# Side-chain swaps in a nanobody against SecC

## The starting design

The target is the zinc chelation protein SecC from Gammaproteobacteria, possibly a single domain of it.

Target sequence: MTPDAIDSDVKKLIELLGTNTMPVYLDVKPEPYSQVVGCFPAVKEKISRDGGTQELGWQIWKTDIIVEAEFHAVWKSPDGKLIDITPKQISVPRILFLPAPGEKYNGSQVDNIRINITQNRLVDDFVEISKAIFRIENKGDRAFEYELKLNGQEAHIHETLNQMKTALYVMIMQGLSRNSPCFCQSGKKYKHCHGNKLDKALNRI

Starting nanobody: DVQLQASGGGSVQAGGSLRLSCVASQNIDTFELLGWYRQVPGSQRERVALIYKTLTAYAGSVEGRFTISRDNAKNSIYLQMNNLKPEDSAVYYCRAQGYGDYWGQGTQVTVSS

This is the structural model for those sequences.
Amino acid sequence: MTPDAIDSDVKKLIELLGTNTMPVYLDVKPEPYSQVVGCFPAVKEKISRDGGTQELGWQIWKTDIIVEAEFHAVWKSPDGKLIDITPKQISVPRILFLPAPGEKYNGSQVDNIRINITQNRLVDDFVEISKAIFRIENKGDRAFEYELKLNGQEAHIHETLNQMKTALYVMIMQGLSRNSPCFCQSGKKYKHCHGNKLDKALNRI
Amino acid sequence: DVQLQASGGGSVQAGGSLRLSCVASQNIDTFELLGWYRQVPGSQRERVALIYKTLTAYAGSVEGRFTISRDNAKNSIYLQMNNLKPEDSAVYYCRAQGYGDYWGQGTQVTVSS
Repeated sequence: MTPDAIDSDVKKLIELLGTNTMPVYLDVKPEPYSQVVGCFPAVKEKISRDGGTQELGWQIWKTDIIVEAEFHAVWKSPDGKLIDITPKQISVPRILFLPAPGEKYNGSQVDNIRINITQNRLVDDFVEISKAIFRIENKGDRAFEYELKLNGQEAHIHETLNQMKTALYVMIMQGLSRNSPCFCQSGKKYKHCHGNKLDKALNRI
Repeated sequence: DVQLQASGGGSVQAGGSLRLSCVASQNIDTFELLGWYRQVPGSQRERVALIYKTLTAYAGSVEGRFTISRDNAKNSIYLQMNNLKPEDSAVYYCRAQGYGDYWGQGTQVTVSS
């Protein structure tokens, strides 16, 4: 959720992003015409109605397992105030926003950037699976479309990756590790089962 | 779209029990991850319990006291809450994730000392 402070985990993410800007807390004041995950259309509509400009950057989230940057647009009022007019899946009064004035939005989806803030290597695997899902969802022209259409092989891989992501998430929340039984119930440790497959796919071994 | 109807909240004394229910308007087999969350006014919504197939996870503050379960035949998700404490007082929301991400409207739980 919104970080309570700009702590060492948040600073590491900001450094990785490399914007050379300062993060700022700003208010979330959803407009009636805006939708969750629809920040670019919402800001465009706001400008058309009330003037101002679009400000691109990263909204920063922190959980107990990761810090995460999500590419985002906010509204800059004519008098220079930054306001987030996009509703969130879980209502929050503010976000932590990192301006990225050198970035441009070309209409394609942009993947989140995630850093594991734990000692649990399952979190690293969860992050890598999340990247793989994004790549298959946004391959080629799909990156510019809102409706996902996959062929049979892609659909199977996508479903398998989502199942693995979900299983890893619950294992992590349960406090399990790569040394714990695999989610597939093969009787093997995860690191010798699905974790081994992932290690090979990621060229770790 | 899918609607989730949460129920079973109420007022109980500390040490008491409640069972929350969440009924889906469609077959819950289409959702892979099911859960319960809670929110106290002025705080962010927090994860309480998750279930995925046979895997479960609990927040540390409720582990050993709360049990999440599902009944696919009834399209229902449950949260059995035992040995309730005043700090468990919150609005409890069920969540279903799969091809969509859906929330129940919430049910109030109030635990008095």

All structures and changes in binding are computed predictions, unconfirmed by measurement. Numbering is sequential along each chain, not by an antibody scheme.

The binder sits against a helical stretch of the target. Its L33 (CDR1) and L50, Y52, L55 and A57 (CDR2) together cover target T166, A167, Y169, V170, M173 and Q174. Framework R47 forms a salt bridge with target D64 and a hydrogen bond to target Y169. Binder Q44, D101 and W103 reach target loop residues M1, Q89 and I90, respectively.

Each round applies swaps to the working design, the best binder so far, and is judged against it.

## CDR2 and its neighbouring loops

With T30→L in CDR1 and T54→G in CDR2, the binder is predicted to underperform the working design by far. No reliable pose emerges. T30 has no steady target contact, but T54 hydrogen-bonds to target Q185. Glycine removes that hydroxyl and may loosen the loop.

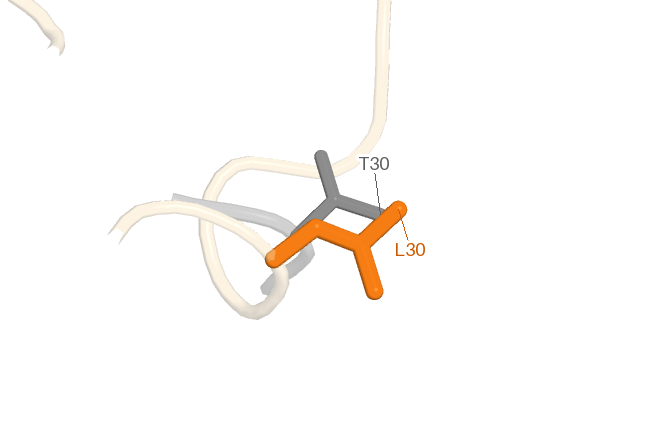
T30→L on the earlier pose, with old side chains gray, new ones orange and target residues blue, though none is close enough to draw here. In every panel, a dashed line is a polar contact in that particular model; only those that persist from model to model count as bonds in the text.

Bearing Y52→H and L55→Y, the binder is expected to bind much less strongly. It has no dependable placement. Y52 hydrogen-bonds to the backbone of target Q163 and lies against target T166, A167 and V170, the last two shared with L55. A smaller, more polar ring beside a bulkier one may fit this largely nonpolar surface poorly.

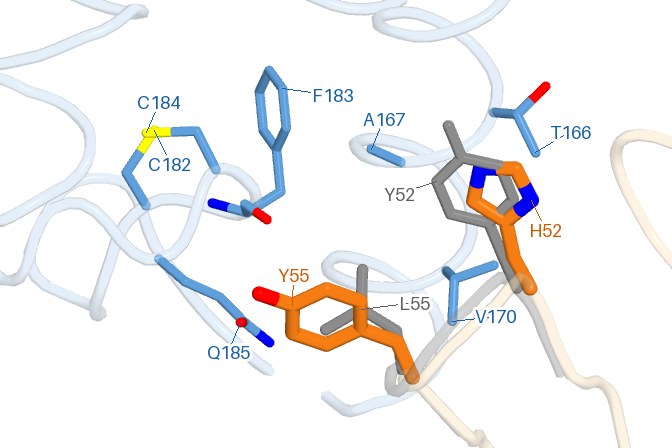
L55→Y and Y52→H on the earlier pose, near target T166, A167, V170 and F183.

With E32→L in CDR1 and L55→I, predicted binding is far weaker. The model settles on no clear complex. Leucine removes a negative charge near target E159, which should be favorable in principle. Isoleucine stays hydrophobic but branches next to the backbone, which may hinder packing on target A167 and V170.

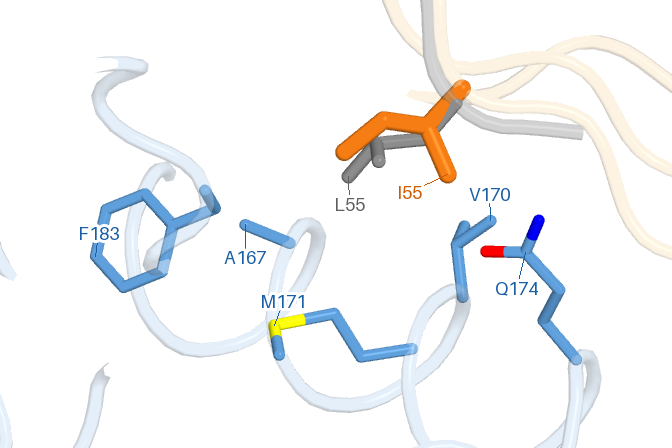
L55→I on the earlier pose, near target A167, V170 and M171.

Carrying L55→Y and D101→Q in CDR3, the binder is severely impaired in predicted binding. Its position becomes uncertain. D101 rests against target Q89, and glutamine changes both its length and charge. Tyrosine at 55 is shared with the second round, suggesting a poor fit, although it never appears alone.

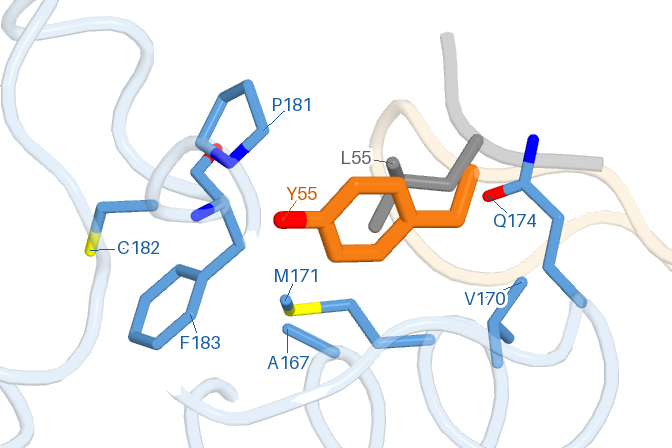
L55→Y on the earlier pose, near target A167, V170 and F183.

## The surface around target Y169 and V170

With L33→I and L50→F, the binder is predicted to underperform the working design. It adopts a different pose. I33 keeps target Y169 but loses T166, while F50 leaves target Y169, keeps M173 and gains V170 and Q174. The original leucines appear to fit around target Y169 better than this pair.

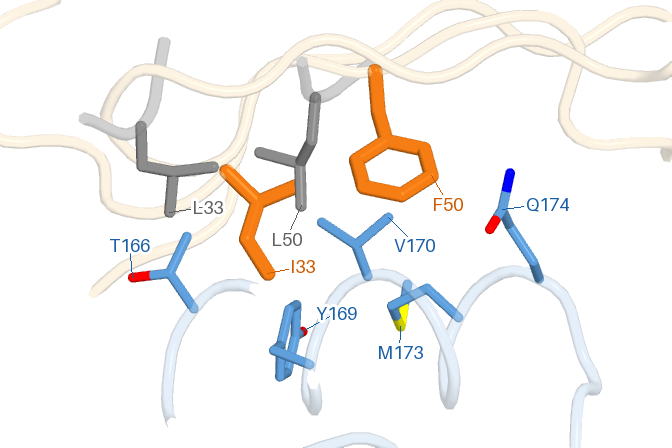
L50→F and L33→I, with target T166, Y169, V170, M173 and Q174.

Bearing E32→N and L50→W, the binder is modelled as binding far less strongly. No trustworthy arrangement is found. Asparagine removes the like charge near target E159, but tryptophan may be too large for the space L50 occupies against target Y169 and M173.

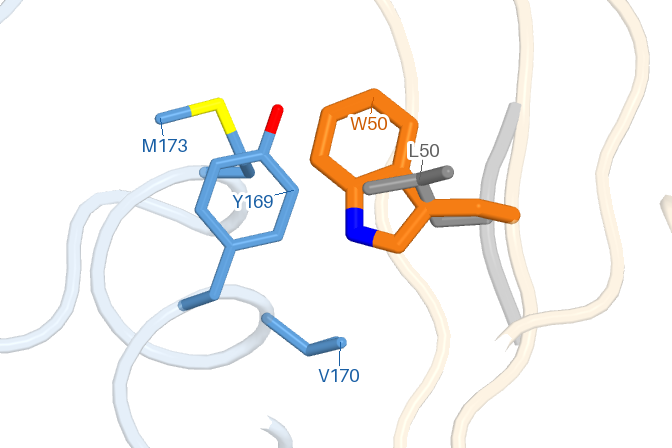
L50→W on the earlier pose, near target Y169, V170 and M173.

With Y52→F and L55→H, computed binding is much weaker. The binder cannot be placed with confidence. Phenylalanine lacks the hydroxyl of Y52, its likely link to the backbone of target Q163, and histidine brings a polar ring to target A167 and V170. This round cannot separate the two effects.

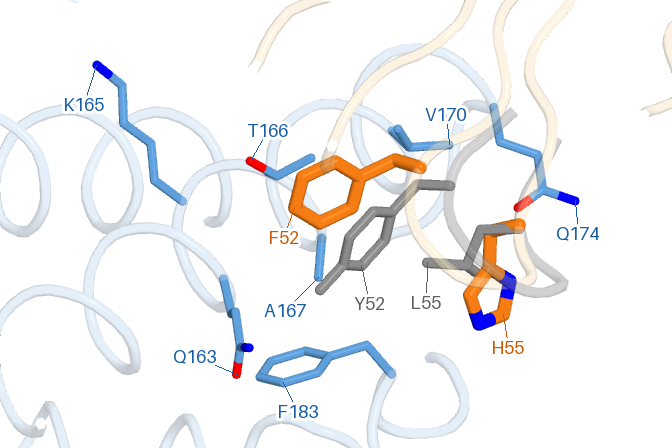
L55→H and Y52→F on the earlier pose, near target Q163, T166, A167 and V170.

Carrying L33→I and L50→W, the binder is greatly impaired in predicted binding. The pose is unresolved. Only position 50 distinguishes this variant from the milder L33→I and L50→F pair, so tryptophan is the more damaging ring here, probably through crowding at target Y169 and M173.

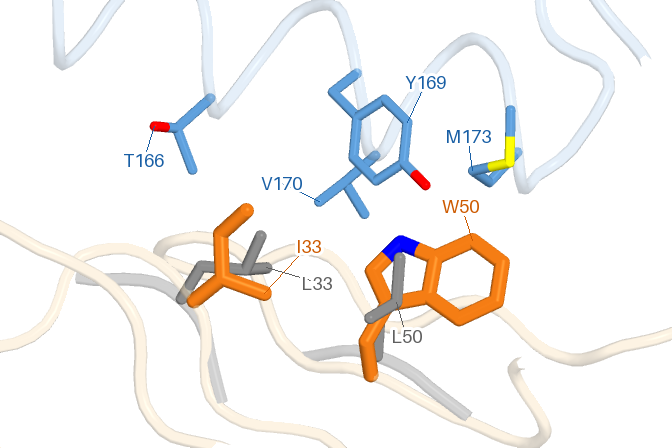
L33→I and L50→W on the earlier pose, near target T166, Y169, V170 and M173.

## The interface and its margins

With L34→M in CDR1 and K53→Q in CDR2, the binder is predicted to outperform the working design. Neither position touches the target steadily before or after, so direct contacts do not explain the gain. Altered internal packing or the loss of a positive charge might contribute. Both swaps are carried forward.

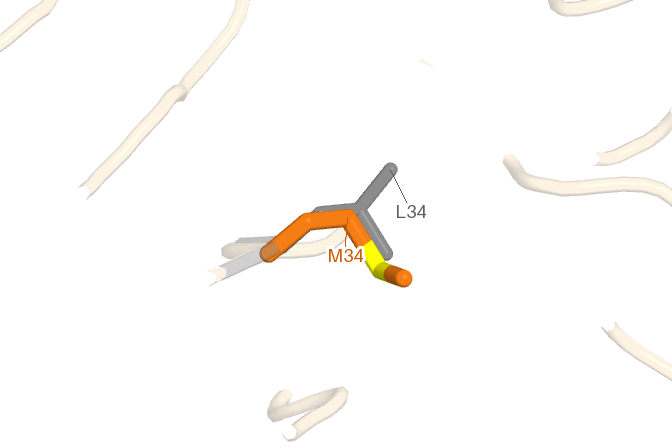
L34→M, with no target residue close enough to draw.

Bearing L55→V and Y99→V in CDR3, the binder is expected to bind much less strongly. No convincing complex forms in the model. L55 now touches target M171 as well as A167 and V170, and the shorter, branched valine may not reach this patch. Y99 has no steady contact to lose, though it could support its loop.

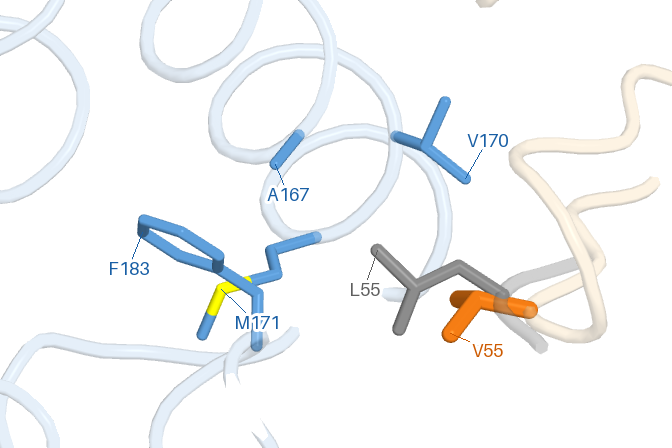
L55→V on the earlier pose, near target A167, V170, M171 and F183.

With A57→L and D101→T, predicted binding is far weaker. The binder's orientation is left in doubt. A57 sits against target M173 and Q174, where leucine may lack room. Threonine also alters the contact with target Q89, so either swap could be responsible.

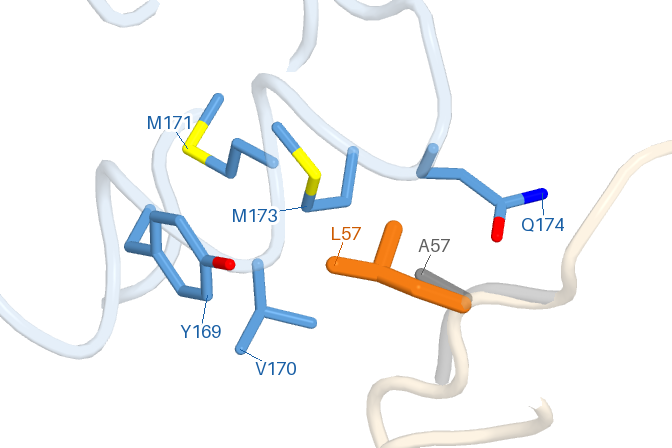
A57→L on the earlier pose, near target V170, M173 and Q174.

## CDR2 along the target helix

Carrying E32→L and Y52→F, the binder is improved in predicted binding. In the working design, Y52 touches target T166 and A167 but no longer hydrogen-bonds to Q163, so its hydroxyl may be dispensable. F52 keeps those contacts and also lies against target Q163. Position 32 has no steady contact before or after. Elsewhere, binder F31 gains target E159, and the T56 backbone hydrogen-bonds to target Q174.

Both swaps are kept. Each appeared earlier in a much weaker variant alongside a swap at 55, which casts suspicion on I55 and H55, although the background has since changed.

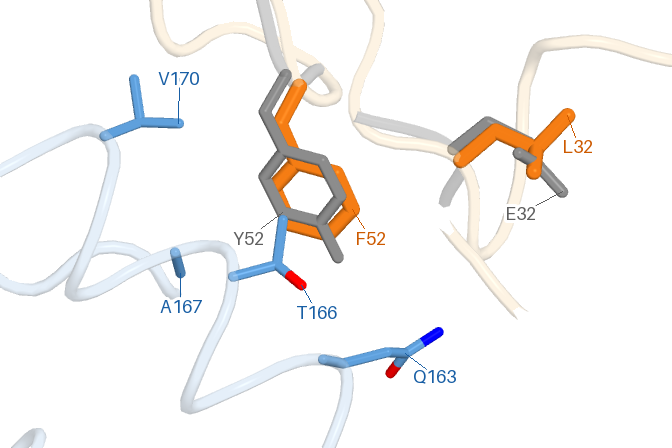
Y52→F and E32→L, with target Q163, T166, A167 and V170.

With L55→M and Q97→E in CDR3, the binder is predicted to outperform the working design. M55 keeps target A167 and V170 and exchanges M171 for F183, while position 97 remains without steady contact. Binder L32 gains target N162, F31 loses target E159 and Q163, and A57 loses target Q174. Flexible, unbranched methionine plausibly suits this patch, but its contribution is not isolated. Both swaps join the working design.

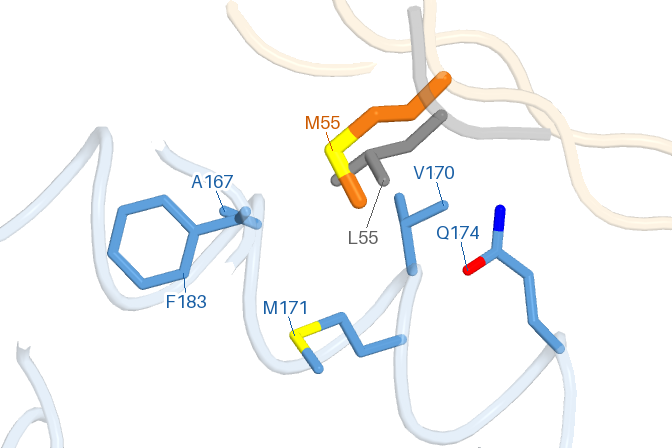
L55→M, with target A167, V170, M171, Q174 and F183.

Bearing F52→S and M55→Y, the binder is computed to bind far less strongly. It lacks a credible pose. Serine removes the ring covering target Q163, T166 and A167, and tyrosine again puts a rigid, bulky group where methionine meets target A167, V170 and F183.

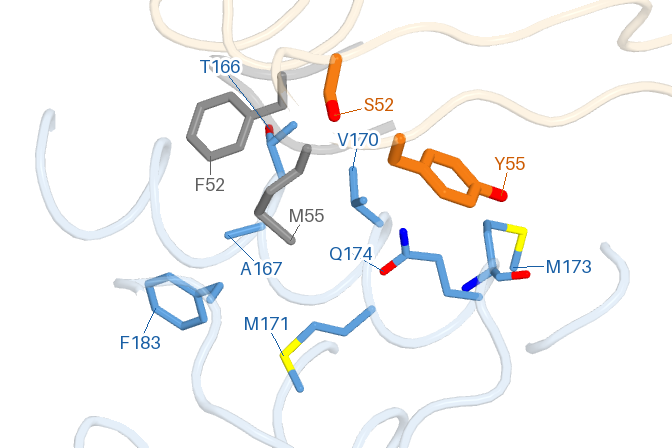
M55→Y and F52→S on the earlier pose, near target T166, A167, V170 and F183.

With F52→L and T56→V, predicted binding is much weaker. The pose shifts, and L52 keeps target T166 and A167 but trades Q163 for V170. V56 retains the backbone hydrogen bond to target Q174, while L32 loses target N162 and M55 loses target A167. The ring at 52 may help hold its neighbours in place, though valine could also contribute to the shift.

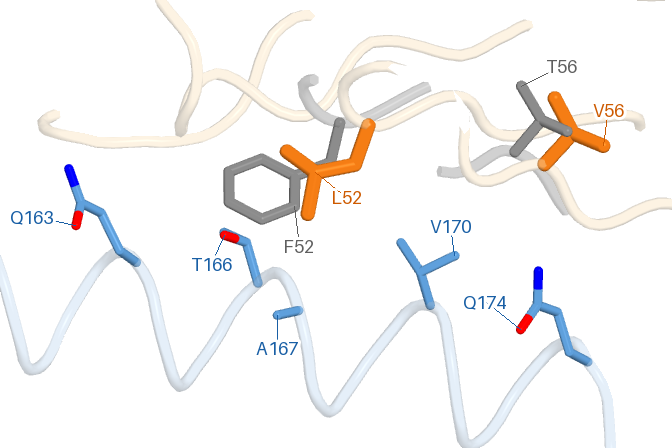
F52→L and T56→V, with target Q163, T166, A167, V170 and Q174.

## What the target favors

The best design carries E32→L, L34→M, Y52→F, K53→Q, L55→M and Q97→E. It is predicted to bind far better than the start, with a confidently modelled interface.

Best design: DVQLQASGGGSVQAGGSLRLSCVASQNIDTFLLMGWYRQVPGSQRERVALIFQTMTAYAGSVEGRFTISRDNAKNSIYLQMNNLKPEDSAVYYCRAEGYGDYWGQGTQVTVSS

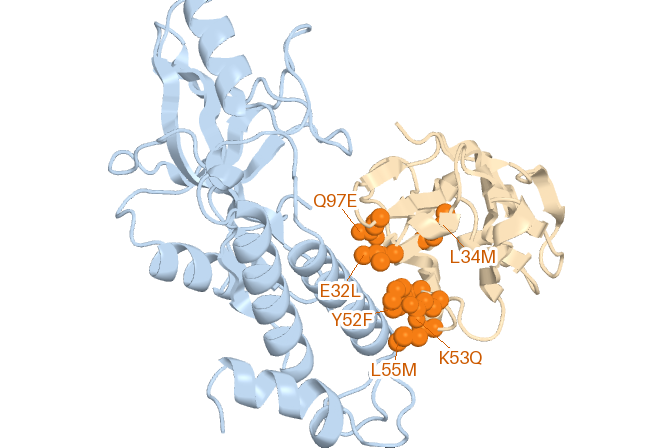
The whole final complex, with the target pale blue, the binder pale orange and side chains that differ from the start as orange spheres.

The predictions favor closely fitted, mostly nonpolar side chains along the target's helical face: leucine at binder 32 against target N162 and T166, leucines at 33 and 50 around target Y169, and phenylalanine at 52 over target Q163, T166 and A167. They also favor methionine or leucine at 55 against target A167 and V170, and a small alanine at 57 beside target M173.

Polar anchors complete the modelled interface. Binder R47 pairs with target D64 and Y169, Q44 hydrogen-bonds to the target T2 backbone, and the backbones of T56 and D101 bond to target Q174 and Q89, respectively. Binder R45 and W103 cover target I90, and Y99 meets target H158.

The predictions disfavor variants with large rings at 50, rings or beta-branched residues at 55, smaller side chains at 52, or added bulk at 57. Because all swaps come in pairs, these preferences are inferences, best supported where they recur, as with tryptophan at 50 and tyrosine at 55.